# Side-chain replacements in a minibinder against a DUF1893 protein

The target is a DUF1893 domain-containing protein from the DPANN group.

Target sequence: MIFSKYSLVLVNEDKVVFQSSLSGLRPLVECVKTNAGGNCILYDKVIGLAAARIIVHSGLISKVVTPLASYPAKKLLEEDGITVEADEVVEKILNKDKTAPCPMEVKALEMDNEQFFKFMIGKFGG

Starting binder sequence: NEEEDLAGLSPELREILKDLQKLVPDGKTDEYKKEAKKLAGSKYAKEAKKFAKSMIKKNKKKAAKAKKAGKRMEYADALMAADFYSKLYKLMNQ

The predicted pose of the binder on its target:
């Protein structure tokens, strides 16, 4: 139900503090730029390595709930002490046509968390 | 069951609320605010405020129950519904 209308929802202390229906990584970047604190629960439609690097760097999130995560994303998140509840875990996140890896997943392999976060901030102005 | 709750409303109000629900996920914040204020000035205002208030209470209860039961998706759904009607109620009372 939630993911039929939204791609991302952030919950803190039983309150919705951010939501978006937009695709891609822009909503997650905006989410972590505009919110502070910690121990938030992130509901996100797809969690790949790119998303995981942003999540870990932010320090905002203690738990992720998603229908789909990649093994590298799950590993990175869990190594940082973030709980991952995923319905399905796959080797890699693909583009919309399922013909190749998502371009940001490729970029995320080339960078560490700080490098990737700075790259994404520059990409989205901010 | 939101469909059952909506079925008890005046048909035109039901359609207005369904239209408002579509605006939020689409990110149409300015249009949403305009339509919510229009609803607040309409002949349906009293019915809409009463319904919004009851849905806030009902969905906060559902969220608490789902949280205790470890049903994370039901919890998130109930929180989103409570948030929608809370924002609507606030806008209508401005």
């Amino acid at each position: 139900m939630i993911f039929s209308k939204y791609s991302l929802v952030l919950v803190n202390e039983d309150k919705v503090v951010f939501q978006s229906s937009l695709s891609g990584l822009r909503p997650l970047v905006e989410c972590v730029k505009t919110n502070a604190g910690g121990n938030c629960i992130l509901y996100d439609k797809v969690i790949g390595l790119a998303a995981a690097r942003i999540i870990v760097h932010s320090g905002l999130i203690s738990k992720v709930v998603t229908p789909l995560a990649s093994y590298p994303a799950k590993k990175l998140l869990e190594e940082d002490g973030i709980t991952v509840e995923a319905d399905e875990v796959v080797e890699k996140i693909l583009n919309k046509d399922k013909t190749a890896p998502c371009p940001m997943e490729v970029k995320a392999l080339e960078m560490d968390n700080e490098q990737f976060f700075k790259f994404m901030i520059g990409k989205f102005g901010g | 069951n939101e469909e059952e709750d909506l079925a008890g409303l005046s048909p035109e109000l039901r359609e207005i609320l369904k239209d408002l629900q579509k605006l939020v996920p689409d990110g149409k914040t300015d249009e949403y605010k305009k339509e919510a204020k229009k609803l607040a000035g309409s002949k349906y205002a009293k019915e809409a405020k009463k319904f919004a208030k009851s849905m806030i209470k009902k969905n906060k209860k559902k969220a608490a129950k789902a949280k205790k039961a470890g049903k994370r998706m039901e919890y998130a759904d109930a929180l989103m519904a409570a948030d929608f009607y809370s924002k609507l109620y606030k806008l209508m009372n401005q």

Every structure and binding effect described here is a computed prediction, not a measurement.

## A76N

The predicted effect of A76N on binding is strongly detrimental. Binder A76, in helix 5, rests against target Y43, but with asparagine the complex has no reliable placement. A polar amide probably sits poorly on this greasy surface. The starting design remains the current lead.

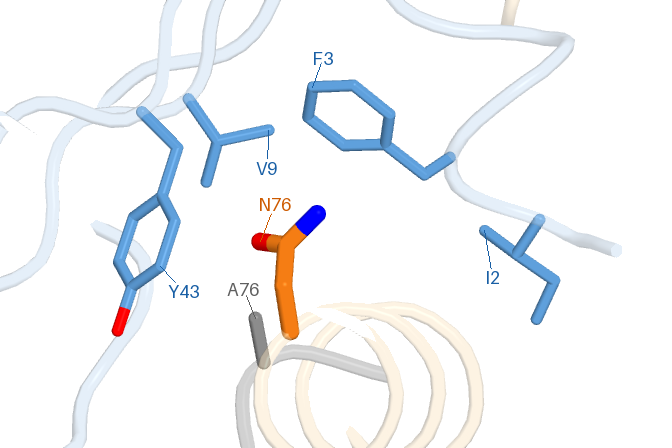
A76N near target I2, F3, V9 and Y43, with the old side chain in gray, the new one in orange and target residues in blue. In every panel, a dashed line is a polar contact in that particular model; the discussion ignores those that don't recur across predictions.

## R72H/L79V/D83P

Against the current lead, R72H/L79V/D83P likely loses on binding by a wide margin. In the lead's helix 5, R72 forms a salt bridge with target E85, L79 meets target V11 and D14, and D83 lies against target V16. The candidate cannot be positioned with confidence. Proline may disrupt the helix, but no single replacement can be blamed.

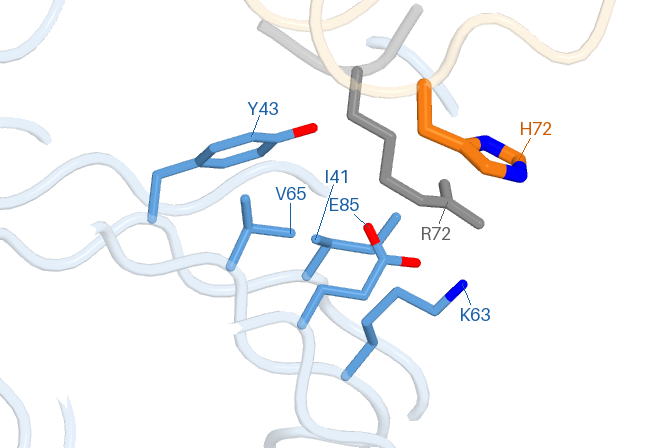
R72H, with the candidate laid onto the earlier design's pose, near target Y43, K63, V65 and E85.

## P25V

Given P25V, the candidate is expected to surpass the current lead in binding. At this position in binder helix 2, both residues contact target K5 and Y6 and make a backbone hydrogen bond to target S21. The contacts therefore do not explain the gain, though valine may allow a more relaxed backbone. P25V is carried forward.

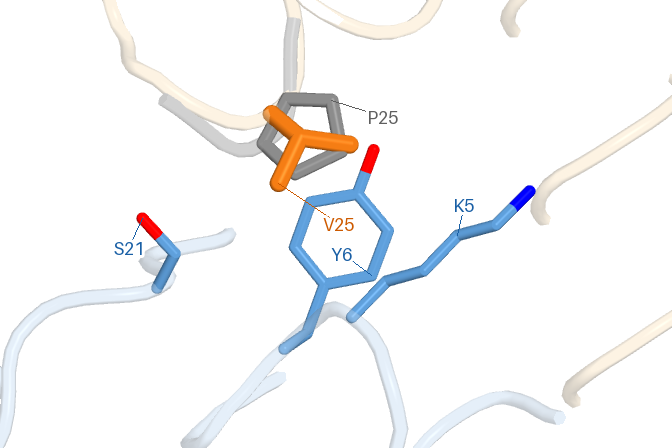
P25V beside target K5, Y6 and S21.

## L79F

Modelling L79F suggests much poorer binding. Binder L79 fits against target V11 and D14, whereas phenylalanine leaves the binding arrangement unresolved. Both are hydrophobic, so the ring's bulk and rigidity are the likelier problem. L79 stays.

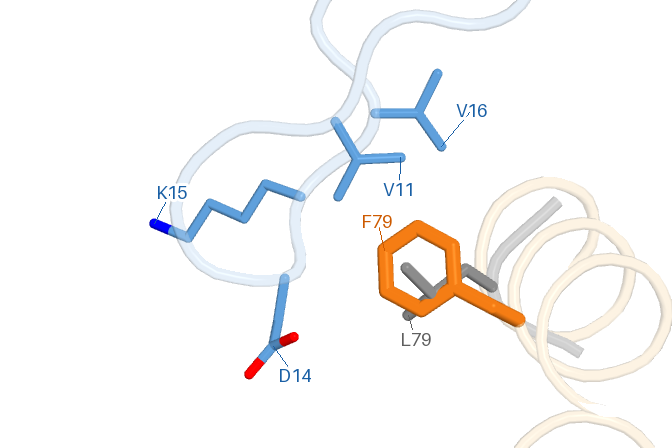
L79F beside target V11, D14, K15 and V16.

## A76L

The A76L candidate should bind far more tightly than the current lead, by prediction. Alanine reaches only target Y43, while leucine also reaches target I2 and V9, apparently filling a hydrophobic hollow that asparagine could not satisfy.

Neighboring residues adjust too. Binder R72 gains a salt bridge to target D87 and no longer sits close to the like-charged target K63, while binder M73 and L79 add contacts with target Y43 and V16, respectively. This candidate becomes the current lead.

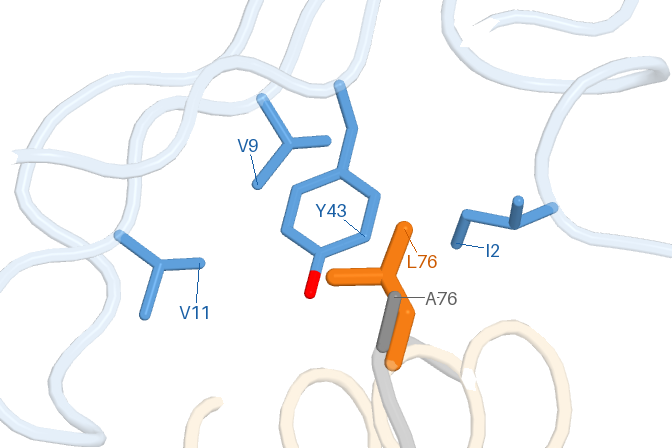
A76L among target I2, V9, V11 and Y43.

## R72S

The computed effect of R72S on binding is favorable. Binder R72 touches target V65 and forms salt bridges with target E85 and D87. Serine keeps the V65 contact and hydrogen-bonds to E85, while binder M73 loses target Y43. The lost contacts do not account for an improvement, but a short polar side chain may cost less to hold in place than a long, flexible one. R72S is kept.

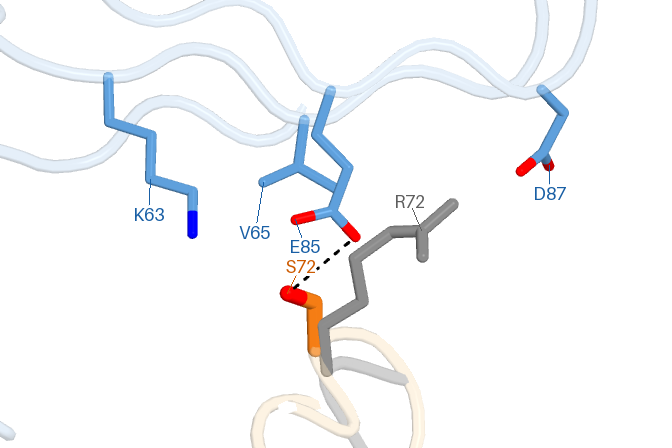
R72S near target K63, V65, E85 and D87.

## V25I/L76F/K87M

Against the current lead, V25I/L76F/K87M is predicted to lose heavily on binding. Binder I25 retains valine's contacts, and M87 gives up lysine's faint touch on target V16. Binder F76 keeps target V9 and Y43 and spreads to F3, V11, I41 and V65, but loses I2. Binder M80 also loses target I2, and binder L79 loses target V16.

The ring may displace helix 5, although its effect is not isolated. Wider contact need not mean a better fit, and none of these replacements is retained.

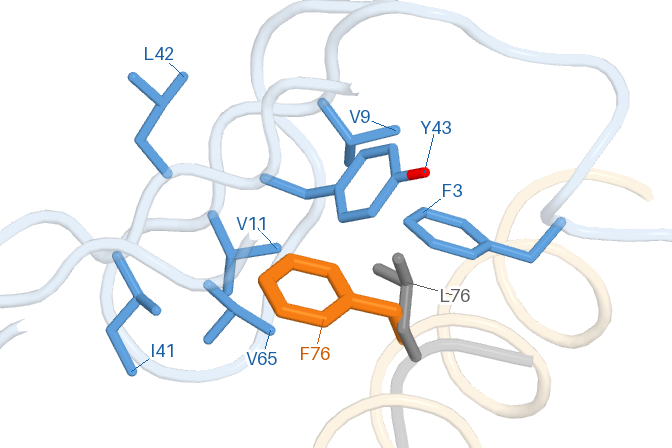
L76F among target F3, V9, V11, I41, Y43 and V65.

## L76E

Given L76E, the candidate is expected to fall far short of the current lead in binding. Glutamate still meets target V9 and Y43 but loses I2. Binder V25, M73 and L79 also shed contacts, though S72 and Y75 gain some. Burying a carboxylate without a charged partner is a likely penalty. L76 stays.

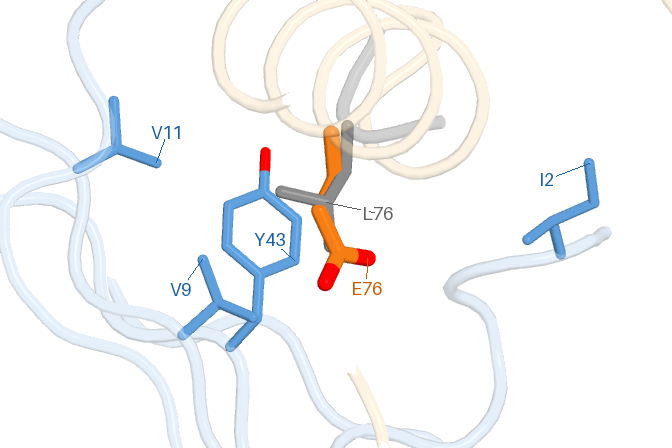
L76E among target I2, V9, V11 and Y43.

## V24D/D77G/M80L

Modelling V24D/D77G/M80L suggests better binding. In binder helix 2, V24 only grazes target Y6 and Q19, whereas D24 makes a backbone hydrogen bond to Q19. In helix 5, both D77 and G77 have marginal contact with the target's N-terminus. Binder L80 preserves methionine's contacts with target I2, Y6, V9 and V16 but drops Q19, and binder L79 loses target V16.

The new hydrogen bond or leucine's more compact shape could help, but the credit cannot be divided. All three replacements enter the current lead.

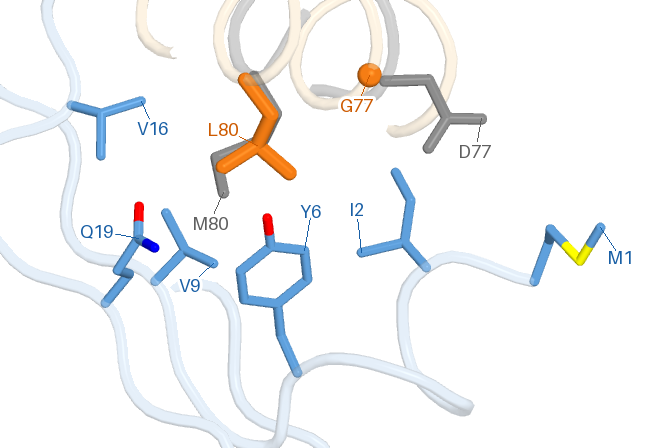
M80L and D77G near target M1, I2, Y6, V9, V16 and Q19.

## G77Y

The G77Y candidate should bind about as well as the current lead, according to the prediction. Glycine scarcely reaches target I2, while tyrosine lies against target M1, F3 and S4. Other contacts form nearby, but binder M73 loses target I2 and F3, and binder D24 loses its hydrogen bond to target Q19. Gains and losses may cancel, and G77 stays.

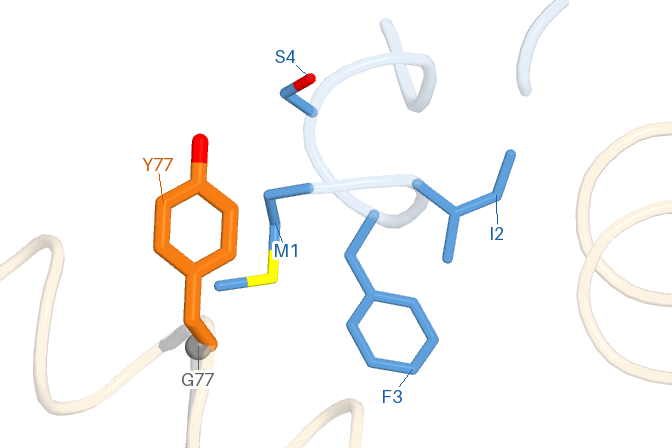
G77Y beside target M1, I2, F3 and S4.

## L76Y

The predicted effect of L76Y on binding is severely detrimental. Leucine's fit against target I2, V9 and Y43 gives way to a complex with no dependable geometry. Tyrosine brings both a bulky ring and a polar hydroxyl to a site that seems to prefer aliphatic carbon. The current lead is unchanged.

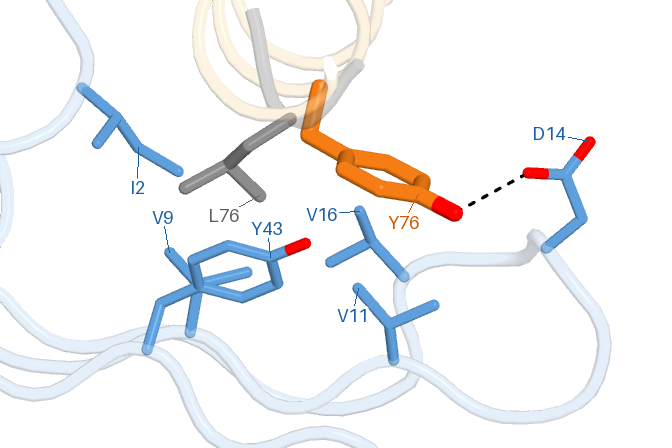
L76Y near target I2, V9, V11, V16 and Y43.

## D83W

Against the current lead, D83W likely loses substantially on binding. Aspartate and tryptophan at this helix 5 position both contact target V16, so the large ring finds no new partner. The contacts leave the loss unexplained, and D83 is retained.

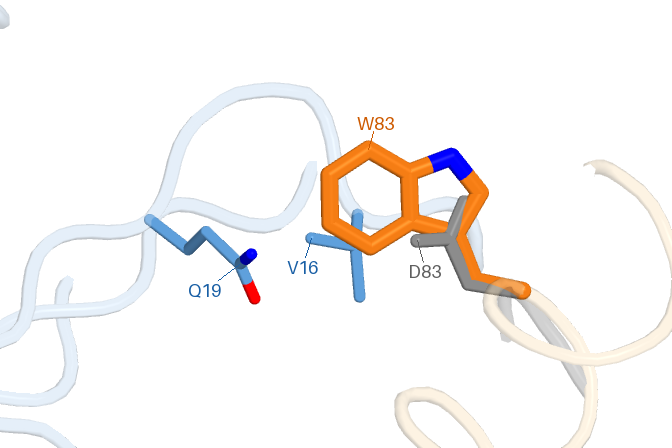
D83W beside target V16 and Q19.

## L80A

Given L80A, the candidate is expected to bind far more weakly than the current lead. Leucine covers target I2, Y6, V9 and V16, but alanine merely brushes F3, Y6 and V16. Binder M73 and L76 both lose target I2 as well. Shortening the side chain probably leaves a cavity, which new hydrogen bonds elsewhere do not offset. L80 stays.

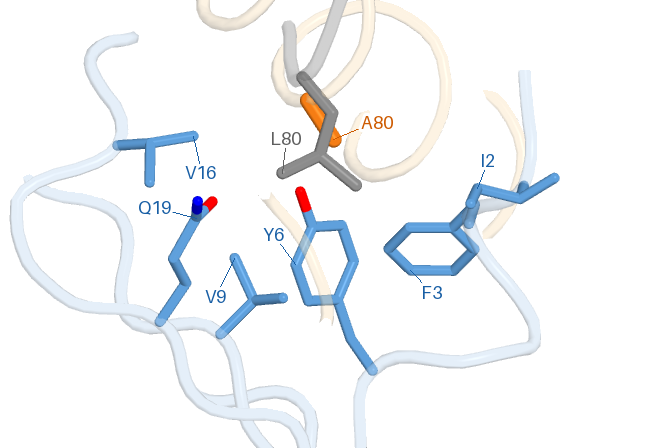
L80A among target I2, F3, Y6, V9, V16 and Q19.

## K67Q/S72A/L76Y

Modelling K67Q/S72A/L76Y suggests much poorer binding. The replacements remove the charge that pairs binder K67, in helix 4, with target D14, and the hydroxyl that links binder S72 to target E85. No trustworthy arrangement emerges. L76Y alone has the same outcome, so this discarded candidate says little about the other two replacements.

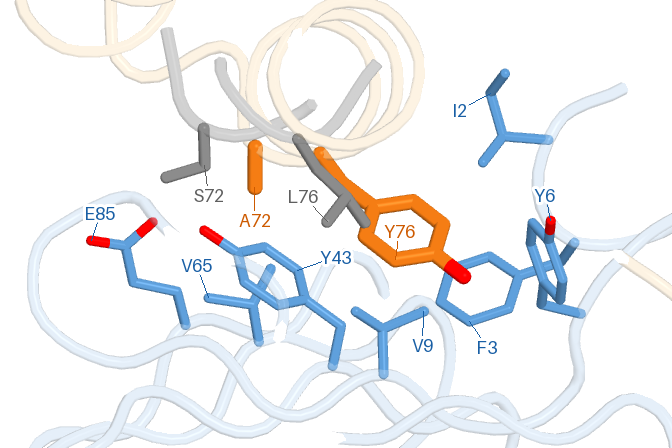
L76Y and S72A near target I2, V9, Y43, V65 and E85.

## V25M

The V25M candidate is predicted to bind less tightly than the current lead. Methionine keeps valine's contacts with target K5, Y6 and S21, but neighboring binder D24 loses its backbone hydrogen bond to target Q19. The longer side chain may shift helix 2 without gaining anything in return. V25 stays.

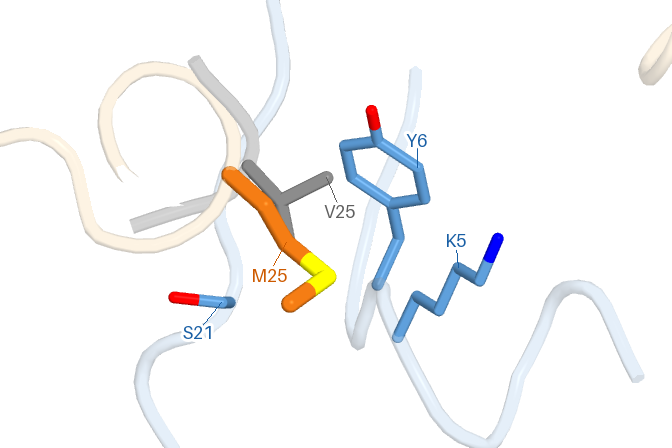
V25M beside target K5, Y6 and S21.

## D24P/S72A/M73R

The computed effect of D24P/S72A/M73R on binding is strongly detrimental. Binder P24 loses the hydrogen bond to target Q19, and A72 exchanges target V65 and E85 for contact with K63. Binder R73 keeps target F3 but leaves I2, instead touching V65, hydrogen-bonding to the T66 backbone and pairing with D87.

Binder L76 loses target I2 and V9, and binder V25 loses its bond to target S21. The new polar contacts seem a poor trade for hydrophobic packing, though the replacements cannot be judged separately. None is kept.

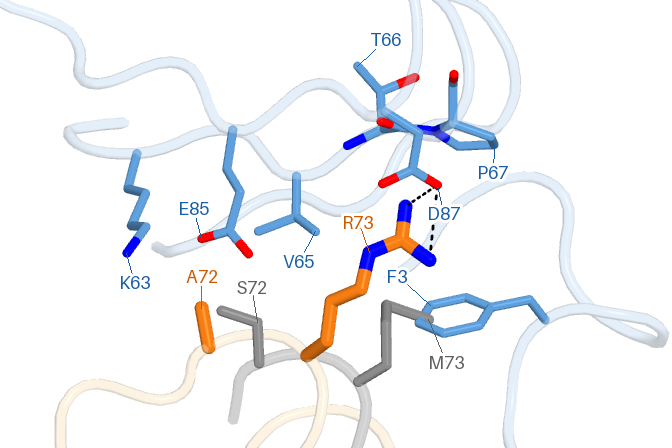
M73R and S72A near target F3, K63, V65, T66, E85 and D87.

## D26I

Against the current lead, D26I likely ties on binding. Both side chains, in binder helix 2, only skim target S21, so the position probably lies too far out for its chemistry to matter much. D26 is retained.

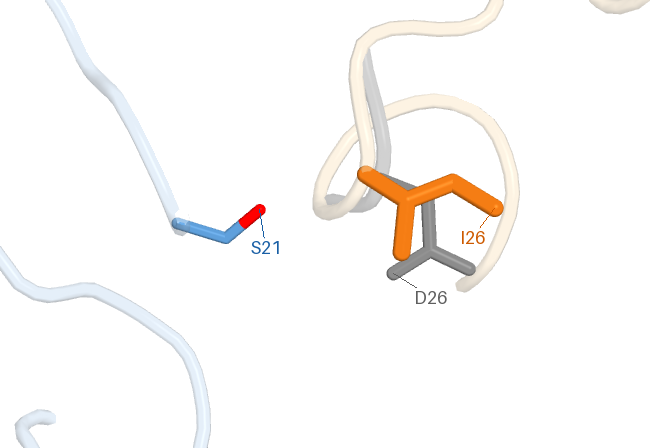
D26I beside target S21.

## The final design and what the target favors

The best design carries V24D/P25V/R72S/A76L/D77G/M80L. Its interface is confidently modelled, and it is predicted to bind far better than the starting design.

Final binder sequence: NEEEDLAGLSPELREILKDLQKLDVDGKTDEYKKEAKKLAGSKYAKEAKKFAKSMIKKNKKKAAKAKKAGKSMEYLGALLAADFYSKLYKLMNQ

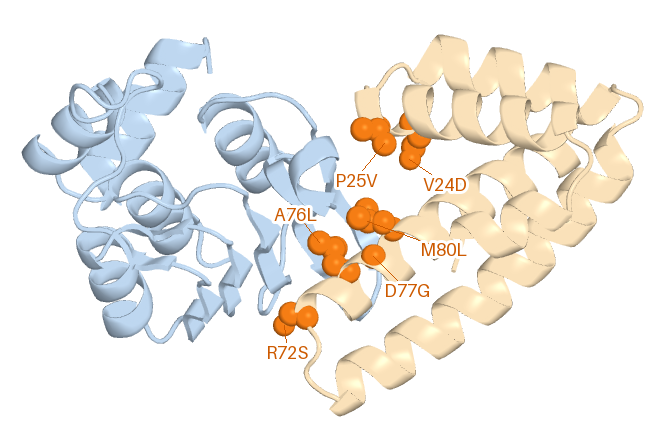
The final complex, with the target in pale blue, the binder in pale orange and side chains that differ from the start as orange spheres.

The predictions favor an aliphatic face on binder helix 5. Leucine at 76 is the clearest gain, reaching target I2, V9 and Y43. Position 80 needs a substantial hydrophobic side chain, such as leucine, over target I2, Y6, V9 and V16. Binder M73 and L79 extend this face toward target F3 and V11.

Around that core, the predictions prefer compact side chains, with valine at binder position 25 against target K5 and Y6, and serine at 72 bonding to target E85. The final model also links binder D24 to target Q19 and binder K67 and Y75 to target D14, although these contributions are not isolated. Binder positions 26 and 77 tolerate the replacements tried.

The predictions argue against polar, charged or aromatic residues at 76, phenylalanine at 79, tryptophan at 83, methionine at 25 and alanine at 80. They favor filling the target's hydrophobic surface closely, without leaving a cavity or adding excess bulk.